# A minibinder on the sheet of an invasion-associated locus B protein

A glutamate, charged and able to accept hydrogen bonds, stood among the hydrophobic side chains of the target's β-sheet. The target was an invasion-associated locus B family protein from Hyphomicrobiales, and its partner was a 68-residue minibinder with an N-terminal loop and three helices.

Target sequence: MLFRRFLSGVAAAAFIAGAGFSPAVAQTAGAAAGANDKIESFGTWSTRCEKNEAGAEQCHAFVDVRIGEEKQRIAYVGIGYSSKDTDEDGQRDLFMFAITPLGTFLPNGIGWDVDGKEKFSQQFMYCLPGGCQTEILLTPERLNAIKNGAEMKVLFRLVGKGDVNVPVKLDGVSKAIAAIPVPKS

Starting binder sequence: SKKFGTPLFGLIQKIMMRMLKEAAESGNPKAKEQAIKQAKEMIEFYKQNGFSEKEIKKWEDVLKEVES

Computed backbone of the complex, before any changes:
């Protein structure tokens, strides 16, 4: 069932598995903001902010990675604070997340490789009709590597298409993270 | 119900809703058809897993928007 018409041309409207990858990732975040959200670009990385149900502004940093002439999304990579106090140190933690297409080969999980030096991995949490999702805590070591890095490879596998290696430039990521307000508890 | 309580579940759901709306507005009829299908599947998933009527309504509103 998960793979009915996997890669069915327009596959998940949120995601379409494209052939191969392109070094020309989302260089300019589109300014197609909705009425209730704000986007600011810091190079490759941008922030998106919008009000939540309580009226508070919620922001995250992101790259919307697209490939090919049809601009097919292969991954949405983001960094944001947890939605609630999730630990006992009194601080909201930063997480990195990815949304990948339906048809993600779950046993391999997802790999993160910053400049070939700092490597970490995580399992996928769910696949829902809109895509497969994974979240990983940005420990001080992981966060420092990302903020000082040049390039982060995002590694996952698609059933039938094989390994995907998405190079994400890290220019602007430190500024984008700094622009995210730390949520008050 | 809140069976899917990962730290970023709510944020990621909002992003998925936006992705479906964007696809429906793209001018590609196949992308619109898939967005409608996915919104319907999300509604059914929420109903089957005990999400509140308020949470289901958000996805029902997405479906109305992508159909229009």

All structures and outcomes here were computed, and none was backed by experiment. At the start, the glutamate, target E135, made hydrogen bonds with binder T6 and the backbone of binder L8. Helix 1 lay across target H60, Y76, F97 and I99, while helix 2 covered target L128 and P129. Each variant was made from, and compared with, the best design so far, called the baseline. Mutations always refer to the binder.

## The N-terminal loop and helix 2

Variant P7L/Q38I, modelled against the target, showed a loss in predicted affinity. Leucine 7 kept the proline's contact with target F95 and reached S82, but gave up the backbone hydrogen bond to S83. Isoleucine 38 still touched target P129 but could not hydrogen-bond to its backbone as glutamine had. The binder shifted, and its T6 and I12 parted from target E135. Either mutation could have been responsible.

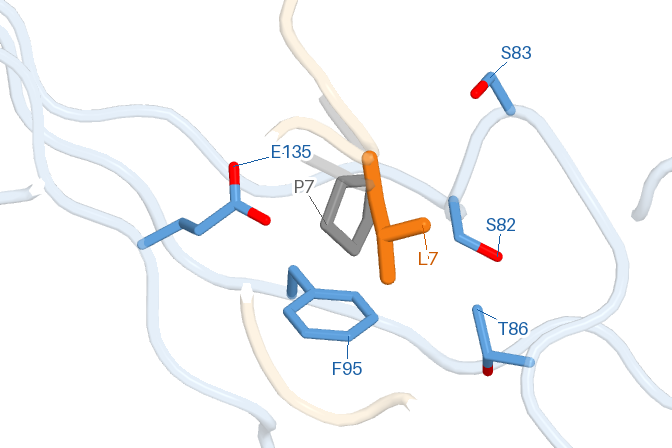
P7L is shown with the old side chain in gray, the new one in orange, and target residues including S82, S83 and F95 in blue. In every panel, a dashed line is a polar contact in that particular model; only those that persist from model to model count as bonds in the text.

Following P7V/Q38Y, the complex was predicted to be much less stable. Valine 7 preserved the bond to target S83 and added backbone bonds to S83 and E135, while tyrosine 38 met target P129 without a hydrogen bond. Again the binder moved, separating its I12 from target E135. Extra hydrogen bonds at one position evidently did not guarantee a better interface.

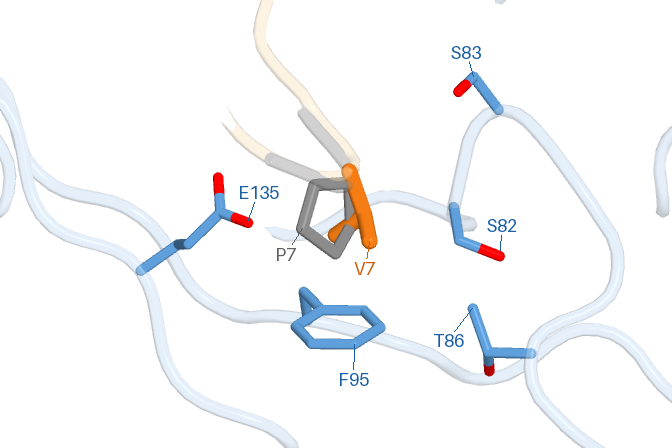
P7V is shown beside target S82, S83, F95 and E135.

Incorporating T6F/Q38V left predicted affinity about the same. Phenylalanine 6 stayed against target M125 and Y126, and valine 38 against target P129, but neither kept its predecessor's hydrogen bond. Binder P7 also lost its bond to target S83. A new contact between binder M16 and target I99 may have compensated. The starting design remained the baseline.

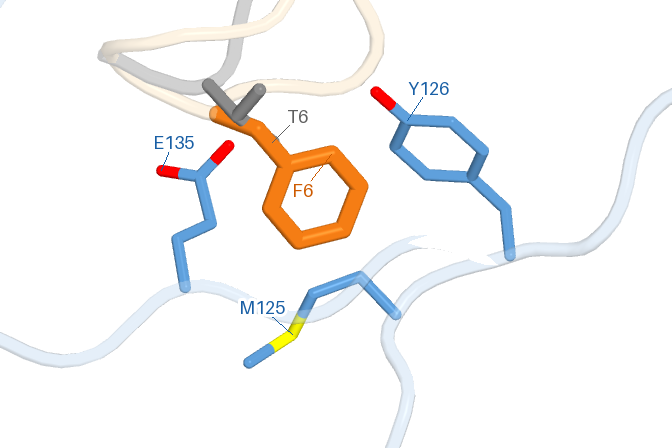
T6F is shown with target M125, Y126 and E135.

## Helix 1 and the loop leading into it

The predicted outcome of M16L/R18Y for engagement of the target was an improvement. Methionine 16 had rested on target G130 and G131, whereas leucine touched G130 and the hydrophobic I99. Arginine 18 had formed salt bridges with target D37 and E50, but close to the like charge of R48. Tyrosine lay against D37 and R48 and hydrogen-bonded to E50. Better packing, relief of repulsion or both may have helped, and the pair entered the baseline.

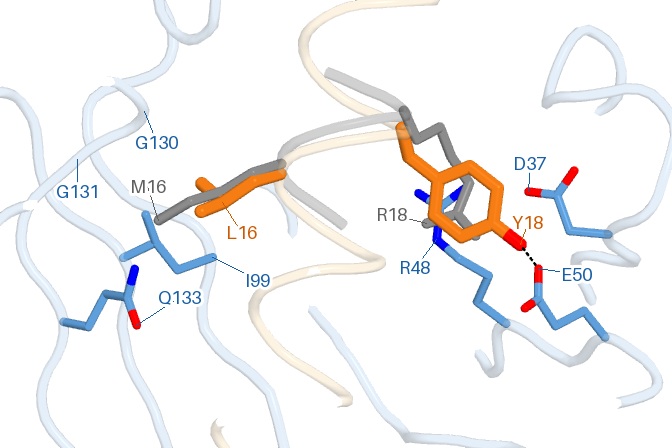
R18Y and M16L are shown with target D37, R48, E50, I99 and G130.

Variant P7A/Y18R showed a loss in computed affinity. The restored arginine recovered its salt bridges along with its uncomfortable proximity to target R48. Alanine 7 touched target K84 but surrendered the proline's contacts with S82, S83 and F95. Since the loop changed too, this did not isolate the value of binder Y18.

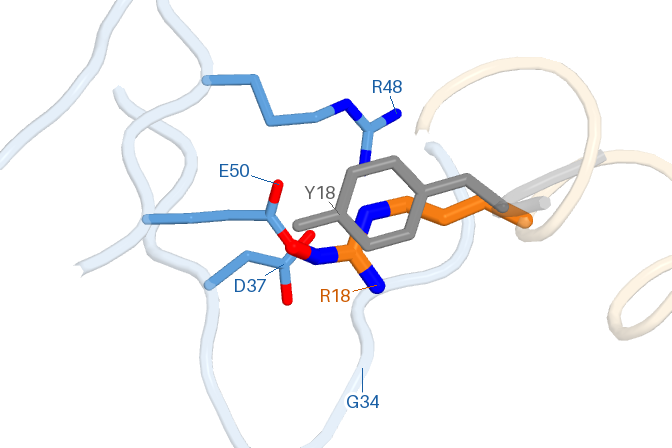
Y18R is shown among target D37, R48 and E50.

Following P7H/F45K, the modelled complex was about equally stable, and the baseline stood. Histidine 7 retained target F95 and the S83 backbone bond and also engaged E135. Lysine 45 met target P129, where phenylalanine had met L128. As the binder shifted, its F4 left target Y126 for Q122, Q123 and M125, so gains and losses may have cancelled.

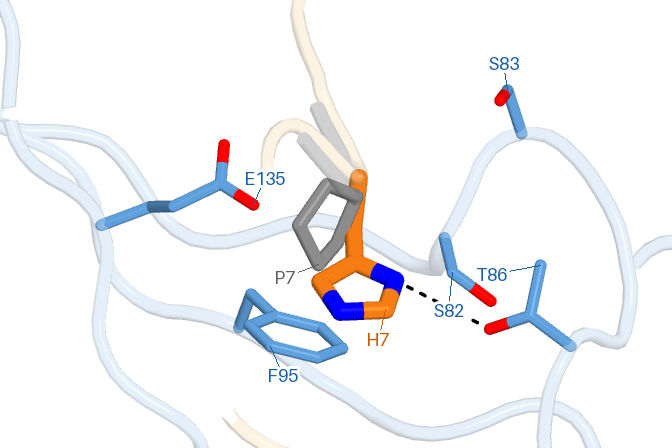
P7H is shown near target S83, F95 and E135.

Incorporating P7R alone reduced predicted affinity. Arginine still touched target S82 and F95, but the S83 backbone bond disappeared, the binder moved, and its T6 and I12 lost target E135. Proline restricts the backbone, and may have held this loop in a shape that suited the site.

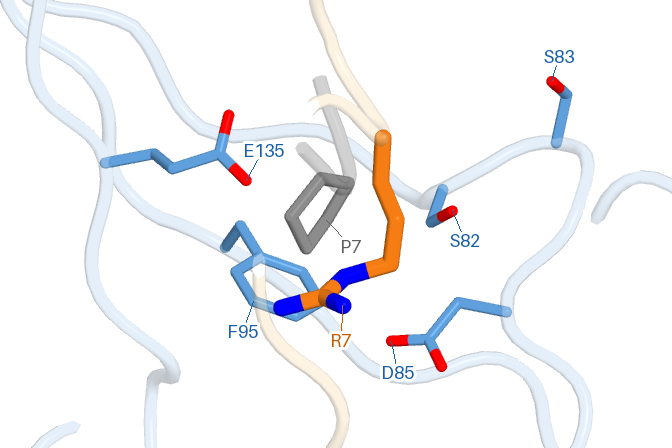
P7R is shown with target S82, S83, F95 and E135.

The predicted outcome of I15W/A23Y was a large loss. Binder I15 had nestled among target H60, Y76, F97 and I99, and binder A23 had touched target A13. The variant could not be placed reliably, so its contacts were unknown. Tryptophan may have been too bulky for the space, although the tyrosine could also have been at fault.

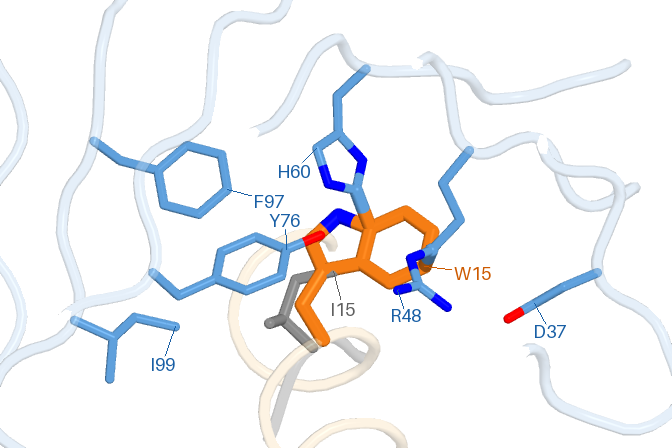
I15W is shown with target H60, Y76, F97 and I99.

Variant K14S/M19F showed a gain in predicted affinity and became the baseline. Phenylalanine 19 kept the methionine's contacts with target R73, Y76 and I99, though not A13. Serine 14 only grazed target E50, giving up the lysine's salt bridge there and its hydrogen bond to Q58. Binder Y18 also lost target D37 and E50. A rigid aromatic ring plausibly fitted its neighbours better than a flexible methionine, but neither mutation was tested alone.

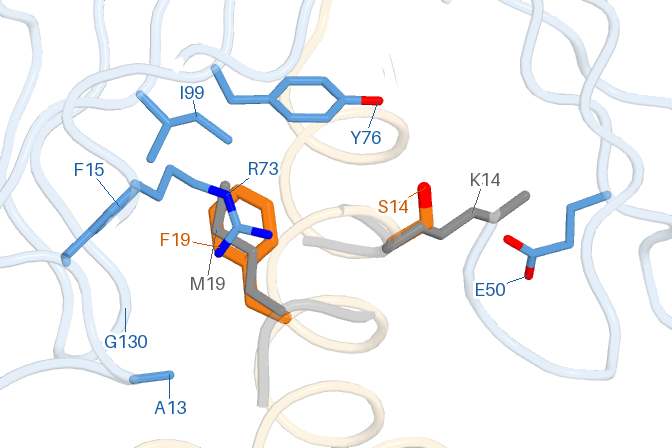
M19F and K14S are shown with target E50, R73, Y76 and I99.

## Around the rim of the interface

Following Y18D/K54Q, the complex was predicted to be less stable. Tyrosine 18 had leaned on target A33 and R48. Aspartate formed a salt bridge with R48 but brought negative charge near E50, illustrating how a mixed patch can both attract and repel a charged residue. Glutamine 54 lost the lysine's salt bridge to target E53, another possible cost, and the binder shifted.

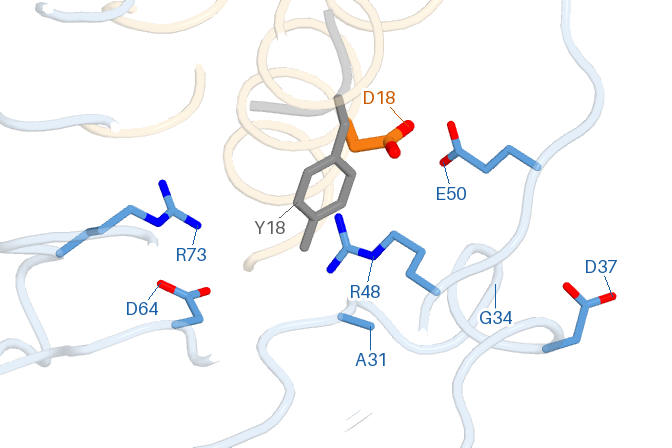
Y18D is shown among target D37, R48 and E50.

Incorporating T6K/L16N lowered the expected affinity. Lysine 6 found no lasting partner, whereas threonine had engaged target M125 and E135. Asparagine 16 kept target G130 but lost I99, as might be expected when an amide replaces a hydrocarbon. A new hydrogen bond from binder Q13 to target Q133 was apparently too little compensation.

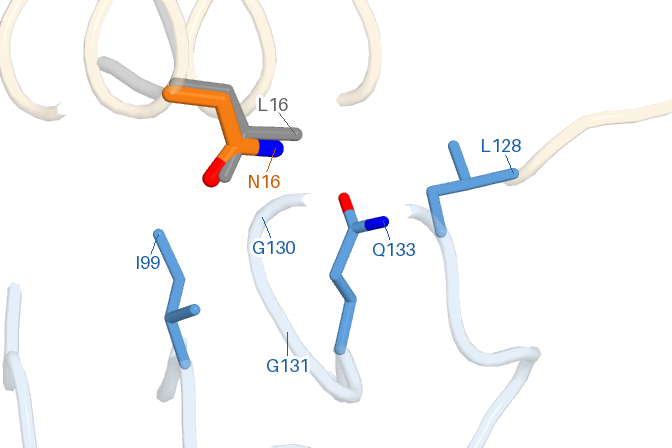
L16N is shown with target I99, G130 and Q133.

The computed outcome of Q34E was essentially no change, and the mutation was not kept. Glutamine had made no persistent contact with the target. Glutamate touched target A13 but formed no salt bridge, which suggested a peripheral position.

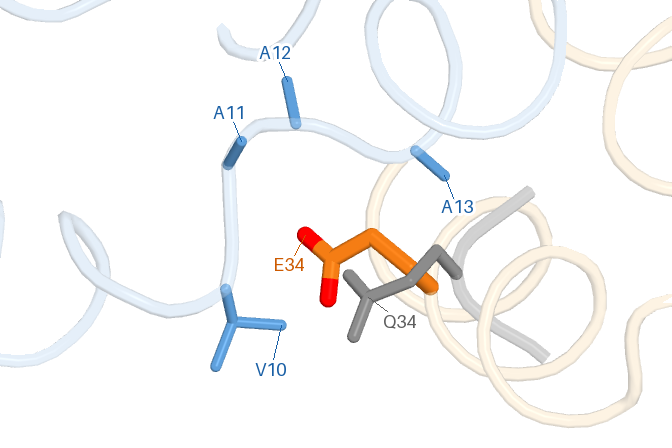
Q34E is shown beside target V10, A11, A12 and A13.

## The loop along target K84 and F95

Variant G5D, modelled against the target, gained predicted affinity. Glycine had lacked a regular partner, while aspartate formed a salt bridge with target K84. As the only mutation, it earned the credit, probably because it added a complementary charge without sacrificing an existing contact. It was carried into the baseline.

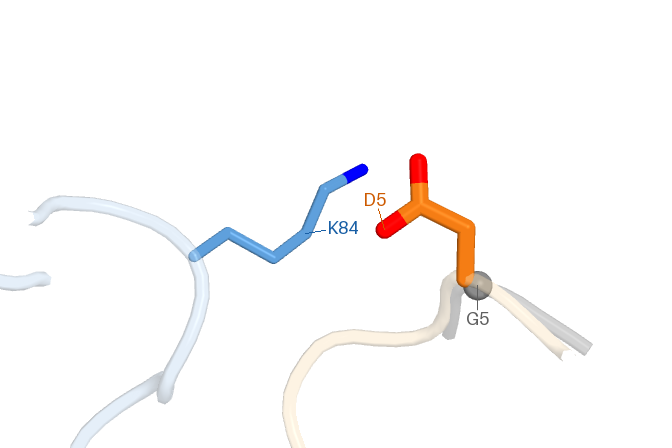
G5D is shown with target K84.

Following T6F/P7S, the modelled complex was far less stable. Phenylalanine 6 touched target M125 and Y126 but lost the threonine's bond to E135. Serine 7 kept target S83 and F95 and bonded to E135 through its backbone, yet let go of S82 and K84. Binder F4 lost target Y126, and binder I12 lost target E135. T6F had been tolerated in an earlier pairing, so suspicion fell on the serine or the combination.

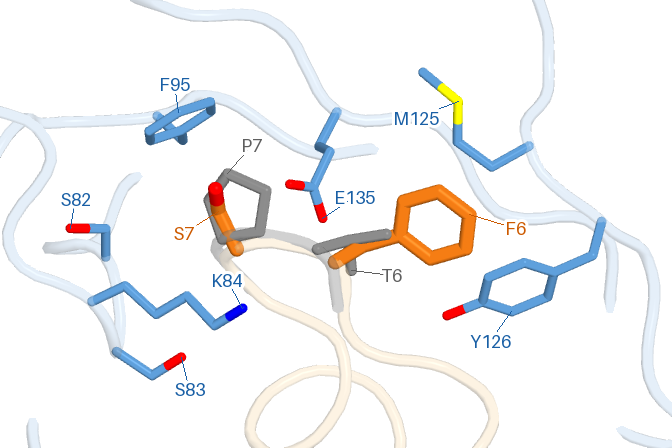
P7S and T6F are shown with target S83, K84, F95, M125, Y126 and E135.

Incorporating L8F sharply reduced predicted affinity. Phenylalanine kept the leucine's neighbours, target F95, F97 and E135, and added G80, Y81 and S82. However, its backbone bond to E135 vanished, binder T6 and I12 lost that glutamate too, and binder P7 left target F95. The larger ring seemed to win its contacts by displacing the residues around it.

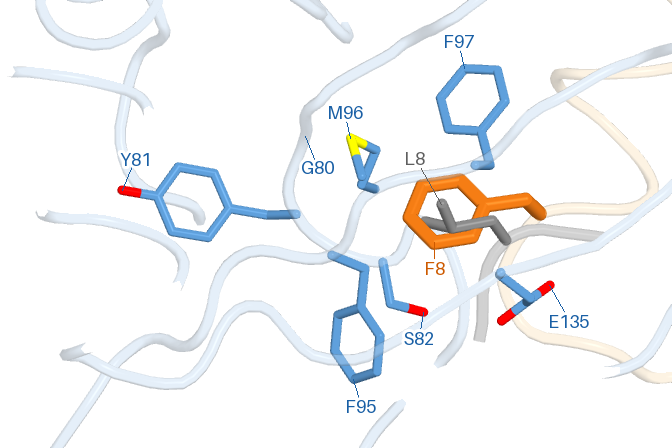
L8F is shown among target G80, Y81, S82, F95, F97 and E135.

The predicted outcome of D5M/L8F for engagement of the target was a loss. Phenylalanine 8 made the same contacts as before, methionine 5 abandoned the salt bridge to target K84, and the binder shifted. The contacts did not explain why this loss was smaller than with L8F alone.

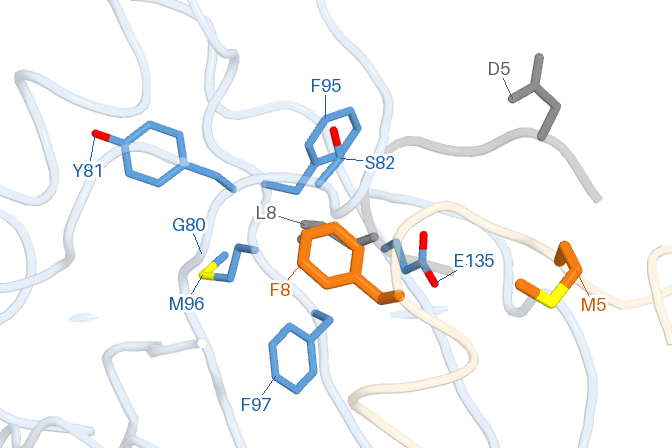
L8F and D5M are shown with target G80, Y81, F95, F97 and E135.

## The surface at target L128 and P129

Variant Q13M/E41R showed no appreciable change in predicted affinity and was not retained. Glutamine 13 had merely brushed target L128 and Q133, whereas methionine settled against L128, as did binder L16. Position 41 touched target P129 with either charge, suggesting that charge mattered little there.

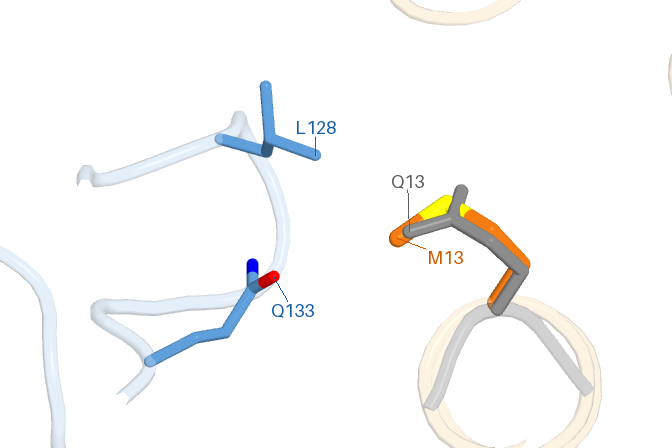
Q13M is shown beside target L128 and Q133.

Following Q38L/K58R, the complex was computed to be less stable. Arginine 58 preserved the lysine's salt bridge with target E53. Leucine 38 kept target P129 and reached V10 and A13, but lost the hydrogen bond to the P129 backbone. That bond was a plausible cost, although T6F/Q38V had lost it without a net penalty.

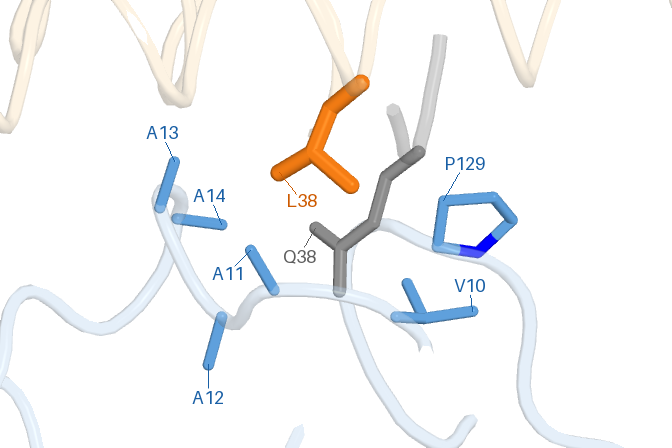
Q38L is shown with target V10, A13 and P129.

## The interface as a whole

The best design carried G5D/K14S/M16L/R18Y/M19F. It was predicted to engage the target far better than the starting binder, with a confidently modelled interface.

Final binder sequence: SKKFDTPLFGLIQSILMYFLKEAAESGNPKAKEQAIKQAKEMIEFYKQNGFSEKEIKKWEDVLKEVES

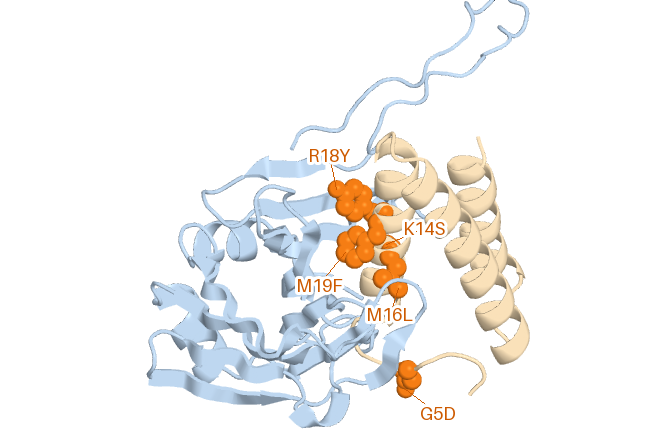
The final complex is shown with the target in pale blue, the binder in pale orange, and the side chains that differ from the start as orange spheres.

In the binder's loop, the predictions favored an acidic residue at 5 facing target K84, proline at 7 beside target S83 and F95, and leucine at 8 against target F95 and F97. The fit around target E135 appeared important: every variant seen to separate binder I12 from it fared worse, whereas its hydrogen bond with binder T6 was sometimes dispensable.

Along helix 1, the favored design laid aliphatic L11, I12, I15 and L16 across the sheet, with aromatic F19 against target R73, Y76 and I99 and neutral Y18 beside target R48. On helix 2, it kept a hydrogen-bonding glutamine at 38 and hydrophobic M42 and F45 over target L128 and P129. Salt bridges joined binder E22 to target R66 and R73, and binder K58 to target E53, though neither was tested separately.

The predictions argued most directly against phenylalanine at binder position 8 and arginine at 7. With the weaker evidence of paired mutations, they also discouraged bulky rings at 15 and 23, a polar residue at 16 and either charge at 18. Added contacts were a poor guide when they came at the expense of those already in place.